# Designing a minibinder for the bacterial PTS system nitrogen regulatory IIA component

Target sequence: MIEQMLKPEYIINDVEIPSKTKEDAIKKISEICSEKQPLNEKELSKSFLKREKIDSTGFGNHIAIPHAKIKKLKSPMISIIRFKEEINWNSIDEKPVKVAIALVMPYSDEQNMHLKIISKFARNLVNEDFLNKLIKEKDSKKLYKYIIEKLGE

Starting binder sequence: MLKKLLKKLKKKFKKIKKKYKKKKGGDKVIDEYIELAEEVLEVIEKELNKNGSNKKKIIKYIKLVLFIMKELVVYIFIKS

Here is the predicted structure of the unmutated complex.
């Protein structure tokens, strides 16, 4: 499941967001996702922002899990965005975000899949080694293999 | 104190479960999320009851259950 949604090329490093706002980070994440597969970038950005306006997707510990549903999507997608400089995300622990784990789901999904994926990531975000790898491992292929090893089980 | 916080978290979680049951119940994914929250709360309680409890581990699991409960509230009451 996660093996089908995450690819090494969906792990993007050193992303610059000059304003350091989550709104601009989400717009950039939507642009990046639209470069990886055909999708409506404006719809994706709007869907991410709609979720953020309800309550922050900041997990804490410098991680956010923004998630969105859009209508025309060929494949569900996980993108891991590592920012060059930290982003203000209004996380519960008030720490800025270094890594966004972005989930893009089709509307035809039963609304169940993204919650399962979020829970798999969330369970592992309490593991210090997993958290450190997400933040510090700059080799996208190594990070990809690590995540598949931990979450594919 | 972390024991008082755990008691508060359990109270809030009970309220969420009660509202879910009254409103709808029977959603597989919400049931799984509730089970996850129960597992996490149990881990926190067991760790708190240990001699020489690991405060850092407890705080990490508290953040996890707060995140889970936030998603439950959003999914059950706002987006559903």
């Amino acid at each position: 499941m996660i093996e089908q949604m995450l690819k090494p090329e969906y792990i993007i490093n050193d992303v610059e967001i000059p304003s350091k706002t989550k709104e601009d980070a989400i717009k950039k994440i939507s642009e990046i996702c639209s470069e990886k597969q055909p999708l409506n970038e404006k719809e994706l950005s709007k869907s991410f922002l709609k979720r953020e306006k309800i309550d922050s997707t900041g997990f804490g510990n410098h991680i956010a899990i923004p998630h969105a549903k859009i209508k025309k999507l060929k494949s569900p997608m996980i993108s891991i965005i590592r920012f060059k400089e930290e982003i203000n995300w209004n996380s519960i622990d008030e720490k800025p975000v270094k890594v966004a784990i972005a989930l893009v789901m089709p509307y035809s999904d039963e609304q169940n899949m993204h919650l399962k994926i979020i829970s798999k990531f969330a369970r592992n975000l309490v593991n210090e080694d997993f958290l450190n790898k997400l933040i510090k491992e700059k080799d996208s292929k190594k990070l990809y293999k690590y995540i598949i090893e931990k979450l594919g089980e | 104190m972390l024991k008082k916080l755990l008691k508060k978290l359990k109270k809030k979680f009970k309220k969420i479960k009660k509202k879910y049951k009254k409103k709808k119940g029977g959603d597989k994914v919400i049931d799984e999320y509730i089970e996850l929250a129960e597992e996490v709360l149990e881990v926190i309680e067991k760790e708190l009851n240990k001699n020489g409890s690991n405060k850092k581990k407890i705080i990490k699991y508290i953040k996890l259950v707060l995140f889970i409960m936030k998603e439950l509230v959003v999914y059950i009451f706002i987006k559903s």

All structures and outcomes here are computed rather than measured, so real binding may differ.

## Design 1: L64→E

Problem: How does L64→E, in the binder's helix 3, compare with the starting design?

Solution: It is predicted to be damaging. Leucine rests against target F59, A122 and V126, whereas with glutamate the binder has no reliable modelled placement. Burying a charge in this nonpolar patch is probably too costly. The starting sequence remains the working design.

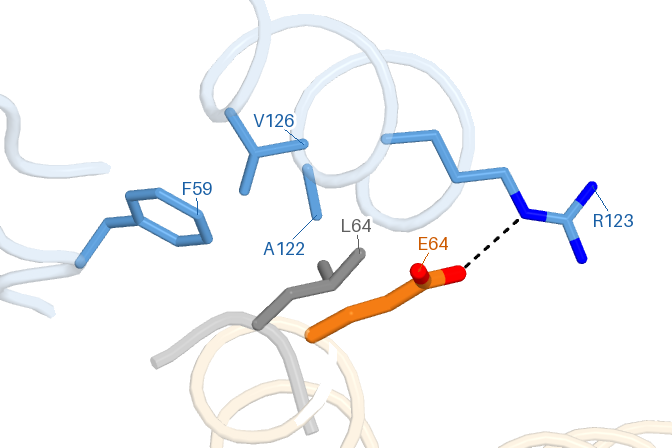
L64→E beside target F59, A122, R123 and V126, with the old side chain gray, the new one orange and target residues blue. Each close-up shows one of several predicted models, with close polar atoms joined by dashes; a bond that most other predictions lack is treated as absent in the text.

## Design 2: E32→K + E71→N

Problem: What follows from E32→K + E71→N, in helices 2 and 3 respectively?

Solution: The pair is predicted to be damaging and is dropped. Binder E32 only grazes target K116, but E71 forms a salt bridge with target R51 and a hydrogen bond to target H67. After both substitutions, the binder's position is uncertain. Losing the bridge or bringing two lysines together could contribute, but the effects cannot be separated.

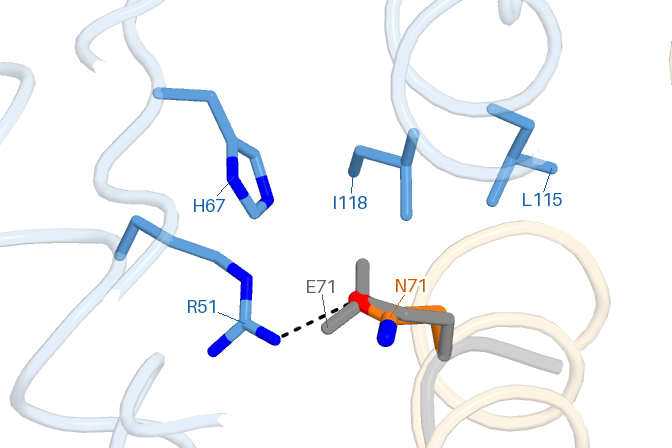
E71→N with target R51, H67, L115 and I118.

## Design 3: Y75→D

Problem: What happens when Y75→D puts a small acid in helix 3?

Solution: This substitution is predicted to be advantageous and enters the working design. Tyrosine lies against target Q111, H114 and L115; aspartate keeps the L115 contact and hydrogen-bonds to H114. Binder I30 also reaches target N112, and binder F67 reaches target T57 and G58. The smaller residue may let the helices settle more closely.

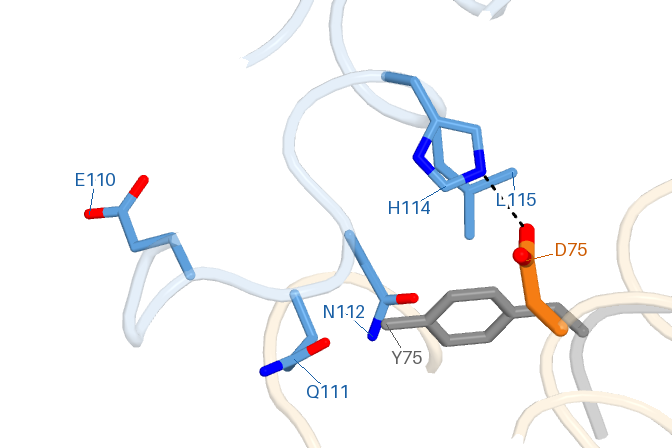
Y75→D with target E110, Q111, N112, H114 and L115.

## Design 4: L66→N

Problem: How does helix 3 take the polar substitution L66→N?

Solution: It is predicted to be tolerated, with no real gain, so leucine stays. Both side chains touch target I92, suggesting that this contact need not be hydrophobic. Elsewhere, binder V29 gains target L115, while binder L36 leaves target S119 and binder E39 loses its salt bridge with target R123.

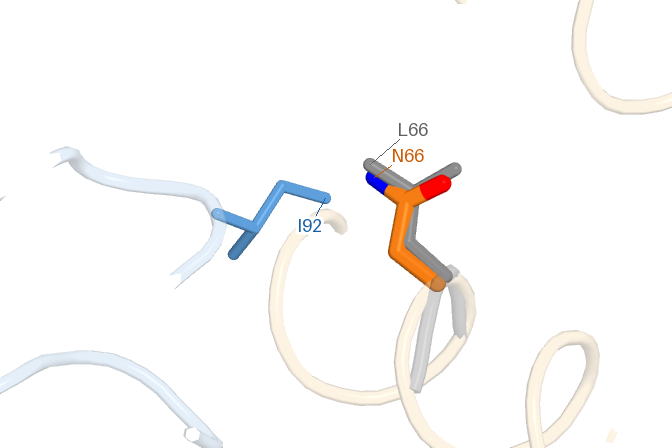
L66→N with target I92.

## Design 5: K79→G

Problem: What does K79→G do at the end of helix 3?

Solution: The predicted effect is neutral, and the working design stands. Lysine only brushes target Q111 and N112, so little seems lost when glycine makes no lasting contact. Binder Y33 picks up target I118 without an overall benefit.

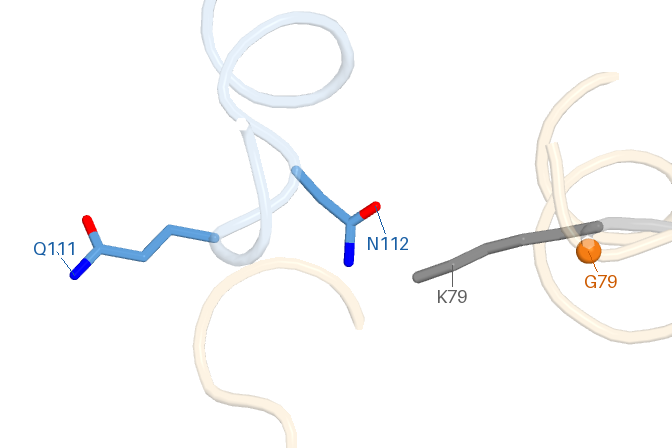
K79→G with target Q111 and N112.

## Design 6: Y33→M

Problem: How does the binder fare with Y33→M in helix 2?

Solution: The change is predicted to be advantageous and is carried forward. Tyrosine meets target L115 and S119, methionine only L115. Binder V29 now also reaches L115, while binder I30 leaves target N112. A flexible nonpolar chain may fit around the target's leucine better than a rigid ring.

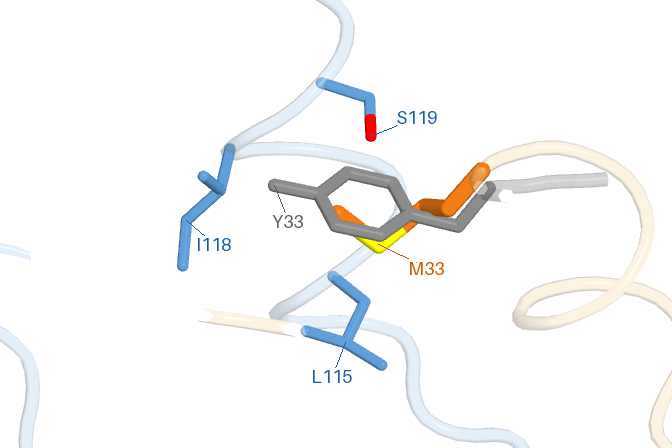
Y33→M with target L115, I118 and S119.

## Design 7: K70→I

Problem: What comes of K70→I in the middle of helix 3?

Solution: Isoleucine is predicted to be damaging, so lysine stays. Both touch target D55, but only lysine can donate a side-chain hydrogen bond to the backbone of target S56. Binder F67 also loses target G58, and binder K79 approaches the like-charged target K69. The lysine probably helps secure the target loop containing S56.

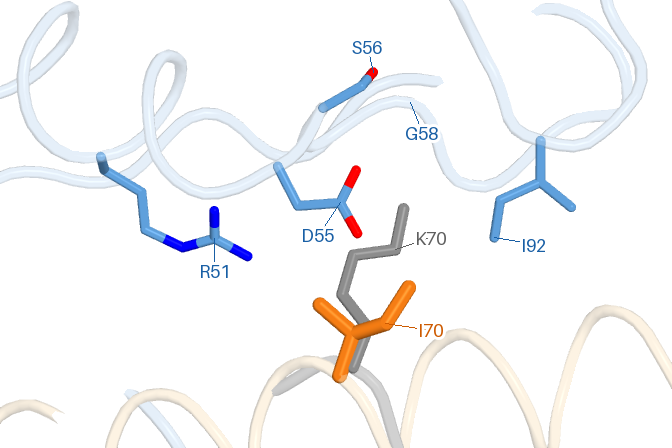
K70→I with target R51, D55, S56, G58 and I92.

## Design 8: L36→K

Problem: What is the effect of adding a charge to helix 2 with L36→K?

Solution: The substitution is predicted to be tolerated but no better, and is not kept. Leucine contacts target S119 and R123; lysine retains only R123, which binder L64 now touches too. Lysine's long chain may lie along the arginine while keeping the charges apart.

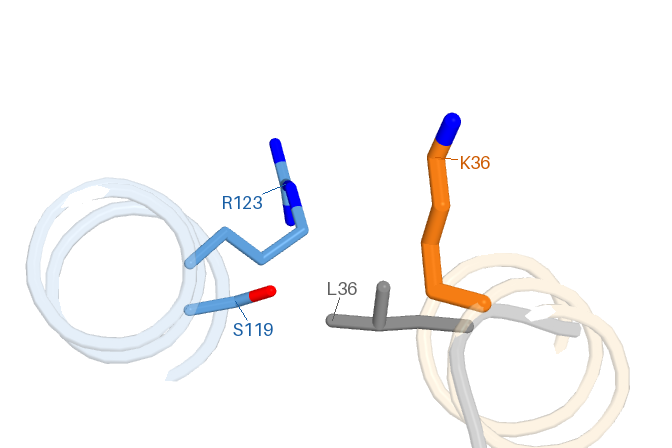
L36→K with target S119 and R123.

## Design 9: L36→G

Problem: What if L36→G removes that side chain altogether?

Solution: Glycine is predicted to be tolerated, without displacing the working design. The target S119 contact disappears and that with R123 becomes faint, while binder L64 trades target F59 for R123. Leucine at position 36 apparently contributes little.

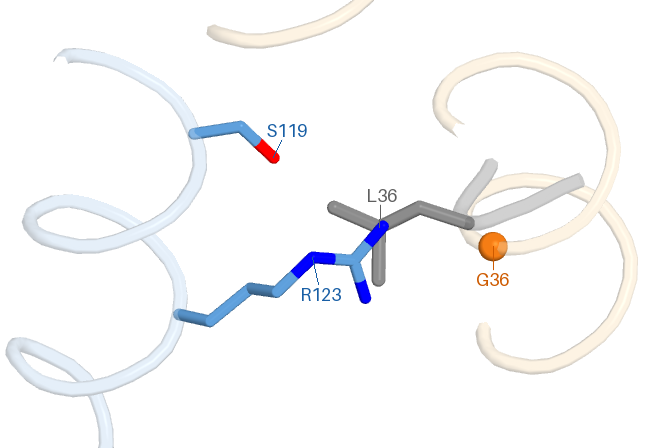
L36→G with target S119 and R123.

## Design 10: K70→E

Problem: How does the charge reversal K70→E play out?

Solution: It is predicted to be severely damaging and is discarded. Glutamate gains a salt bridge with target R51, but sits near the acidic target D55 and loses lysine's hydrogen bond to the S56 backbone. Binder Y61, L64 and F67 lose target V126, F59 and G58, respectively. Repulsion on top of the missing bond could explain why this fares worse than isoleucine.

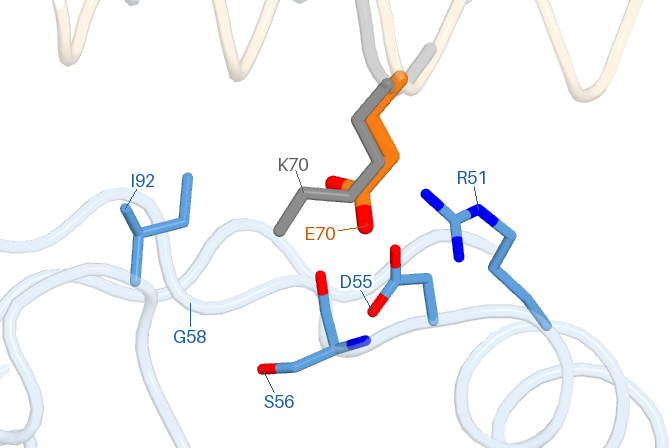
K70→E with target R51, D55, S56, G58 and I92.

## Design 11: L36→F + S80→Q

Problem: What results from L36→F + S80→Q, in helix 2 and at the binder's C-terminus?

Solution: Together they are predicted to be advantageous, and both join the working design. Phenylalanine keeps leucine's contacts with target S119 and R123 and adds A122. Neither residue at position 80 engages the target consistently. The ring's broader coverage is a plausible cause, though neither substitution is tested alone.

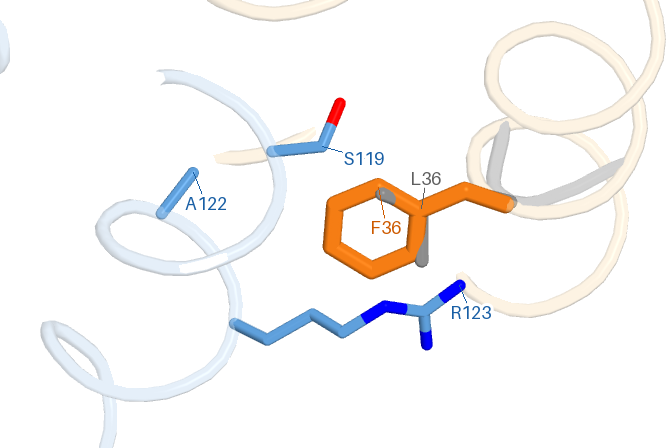
L36→F with target S119, A122 and R123.

## Design 12: Y61→V

Problem: What does shrinking a helix 3 side chain with Y61→V do?

Solution: The prediction is severely damaging, so tyrosine remains. It touches target V126, which valine fails to hold. Binder K60 also loses its packing there, F36 leaves target S119, and E39 loses its bridge with target R123. New contacts from binder L64 to R123 and binder F67 to target A122 do not compensate. The tyrosine may brace this whole region.

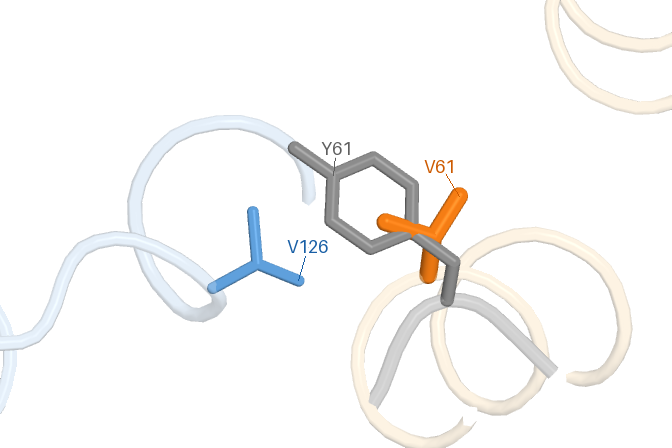
Y61→V with target V126.

## Design 13: E71→S

Problem: How does E71→S in helix 3 compare with the working design?

Solution: Serine is predicted to be severely damaging and is set aside. Glutamate bridges to target R51, hydrogen-bonds to H67 and rests against I118; serine merely skims L115 and I118. It seems too short to replace either the polar bonds or the packing.

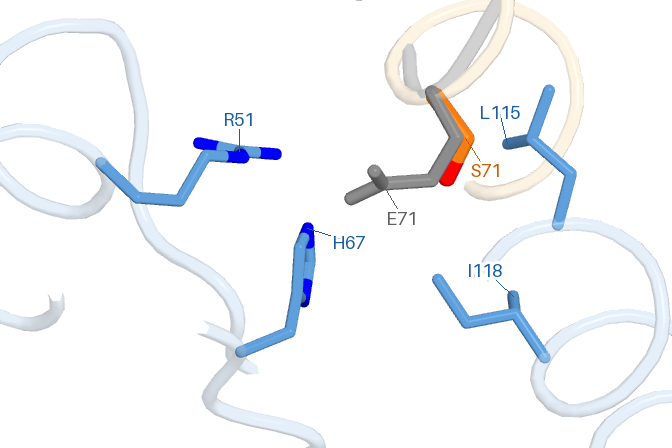
E71→S with target R51, H67, L115 and I118.

## Design 14: K60→R + E71→L

Problem: What happens when helix 3 receives K60→R + E71→L?

Solution: The combination is predicted to be tolerated, offering no advance, and is not adopted. Arginine still touches target V126 but loses lysine's hydrogen bond to its backbone and salt bridge with target E128. Leucine gives up glutamate's bonds to target R51 and H67, and nestles against L115 and I118.

New salt bridges join binder D75 to target R51 and binder K70 to target D55, and binder F67 gains target A122. Meanwhile, binder F36 loses target S119 and binder E39 its bridge with target R123. The new packing and charge pairs may offset the losses, but each substitution's share is unknown.

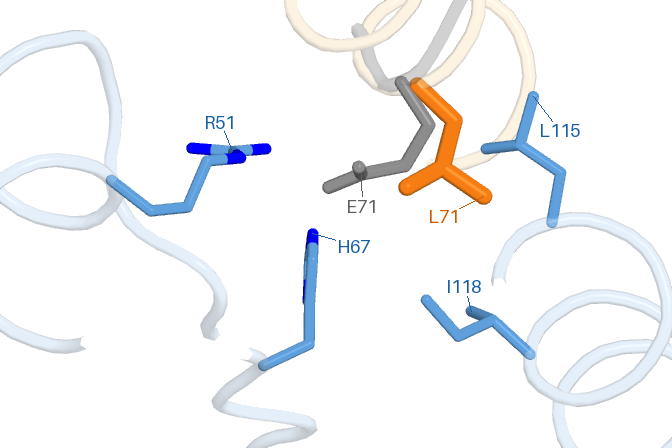
E71→L with target R51, H67, L115 and I118.

## Design 15: V74→Y

Problem: How does a larger residue, V74→Y, fare in helix 3?

Solution: It is predicted to be damaging, and valine is retained. Both side chains meet target R51 and I54, so the contacts do not explain the result. The ring may simply be too bulky.

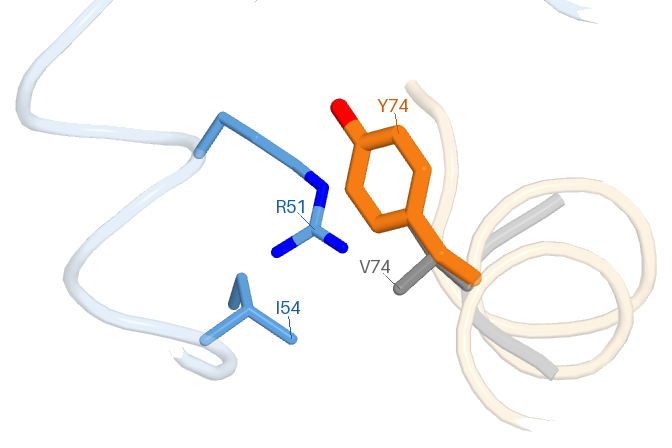
V74→Y with target R51 and I54.

## Design 16: K79→N

Problem: What does K79→N change near the binder's C-terminus?

Solution: The predicted outcome is neutral, so lysine stays. In the working design it now hydrogen-bonds to target N112, whereas asparagine finds no stable partner. That peripheral bond appears dispensable.

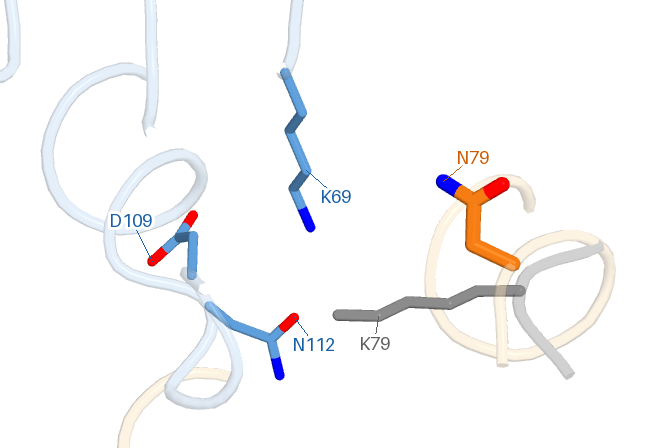
K79→N with target K69, D109 and N112.

## Design 17: K79→T

Problem: What about K79→T at the same position?

Solution: Threonine is predicted to be tolerated, leaving the working design as it is. It exchanges the bond to target N112 for a glancing contact with I54. Binder D75 gains packing against target H114, while binder E71 leaves target I118. Position 79 seems largely indifferent to its side chain.

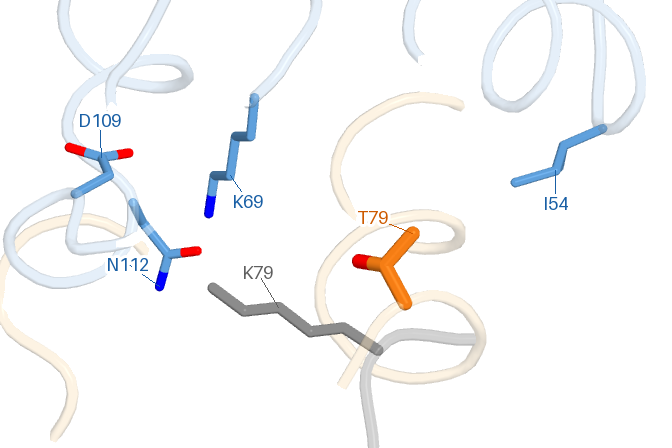
K79→T with target K69, D109, N112 and I54.

## Design 18: V73→R

Problem: What is the effect of V73→R in helix 3?

Solution: Arginine is predicted to be advantageous and is adopted. Valine has no consistent target partner, and arginine only just reaches target D55. Binder E71 loses target I118, and binder D75 its hydrogen bond to target H114. The contacts hardly explain the gain, though a positive charge near the acidic D55 may help.

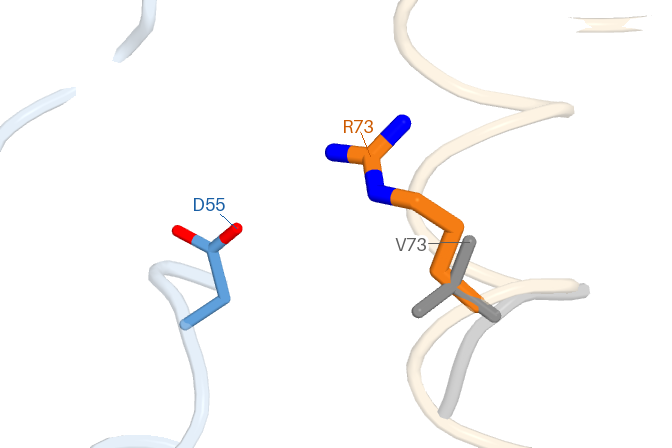
V73→R with target D55.

## Design 19: E71→T

Problem: How does the working design respond to E71→T?

Solution: The substitution is predicted to be damaging, so glutamate stays. Threonine touches target I118, and binder D75 regains its bond to target H114, but glutamate's links to target R51 and H67 vanish. Like serine, threonine probably fills too little space to make up for them.

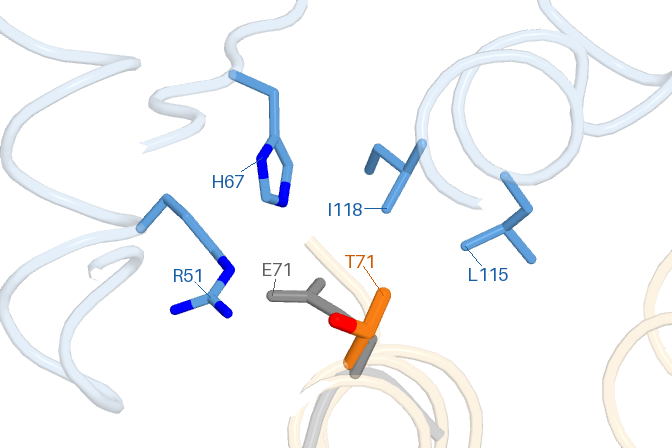
E71→T with target R51, H67, L115 and I118.

## What this target wants from a binder

Design 18 is the best overall, carrying Y33→M + L36→F + V73→R + Y75→D + S80→Q. It is predicted to be far better than the start, with a confidently modelled interface.

Final binder sequence: MLKKLLKKLKKKFKKIKKKYKKKKGGDKVIDEMIEFAEEVLEVIEKELNKNGSNKKKIIKYIKLVLFIMKELRVDIFIKQ

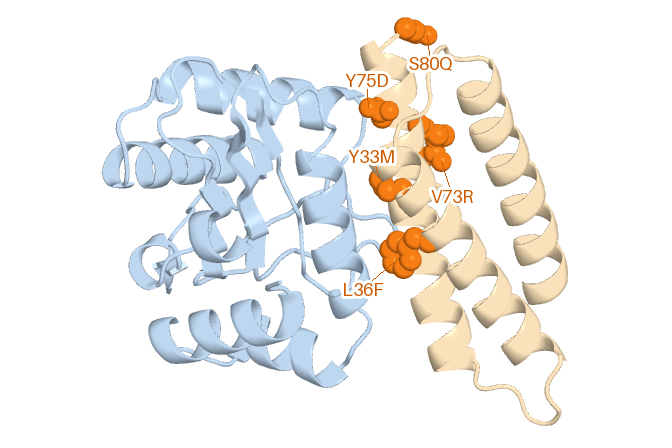
The final complex, with the target pale blue, the binder pale orange and side chains that differ from the start as orange spheres.

The predictions favor a nonpolar center on helix 3. Binder L64 covers target F59, A122 and V126, and binder F67, never varied, contacts target G58, F59, I65, I118 and A122. Binder V74, F77 and I78 gather around target I54. Tyrosine is preferred over valine at binder position 61, although it makes no steady target contact in the final model.

Around this center, they favor long polar side chains: binder K70 for the backbone of target S56 and G58, E71 for target R51 and H67, and R73 near target D55. Binder E39, K60 and K63 form salt bridges with target R123, E128 and D93, respectively, though none is varied alone. Beside target L115, methionine at 33 and aspartate at 75 each do better than tyrosine. Phenylalanine at 36 is favored in combination with Q80, while positions 66 and 79 accept the alternatives tried.

The predictions disfavor an acid at binder position 64 or 70, isoleucine at 70, valine at 61, a short polar residue at 71 and a bulky ring at 74.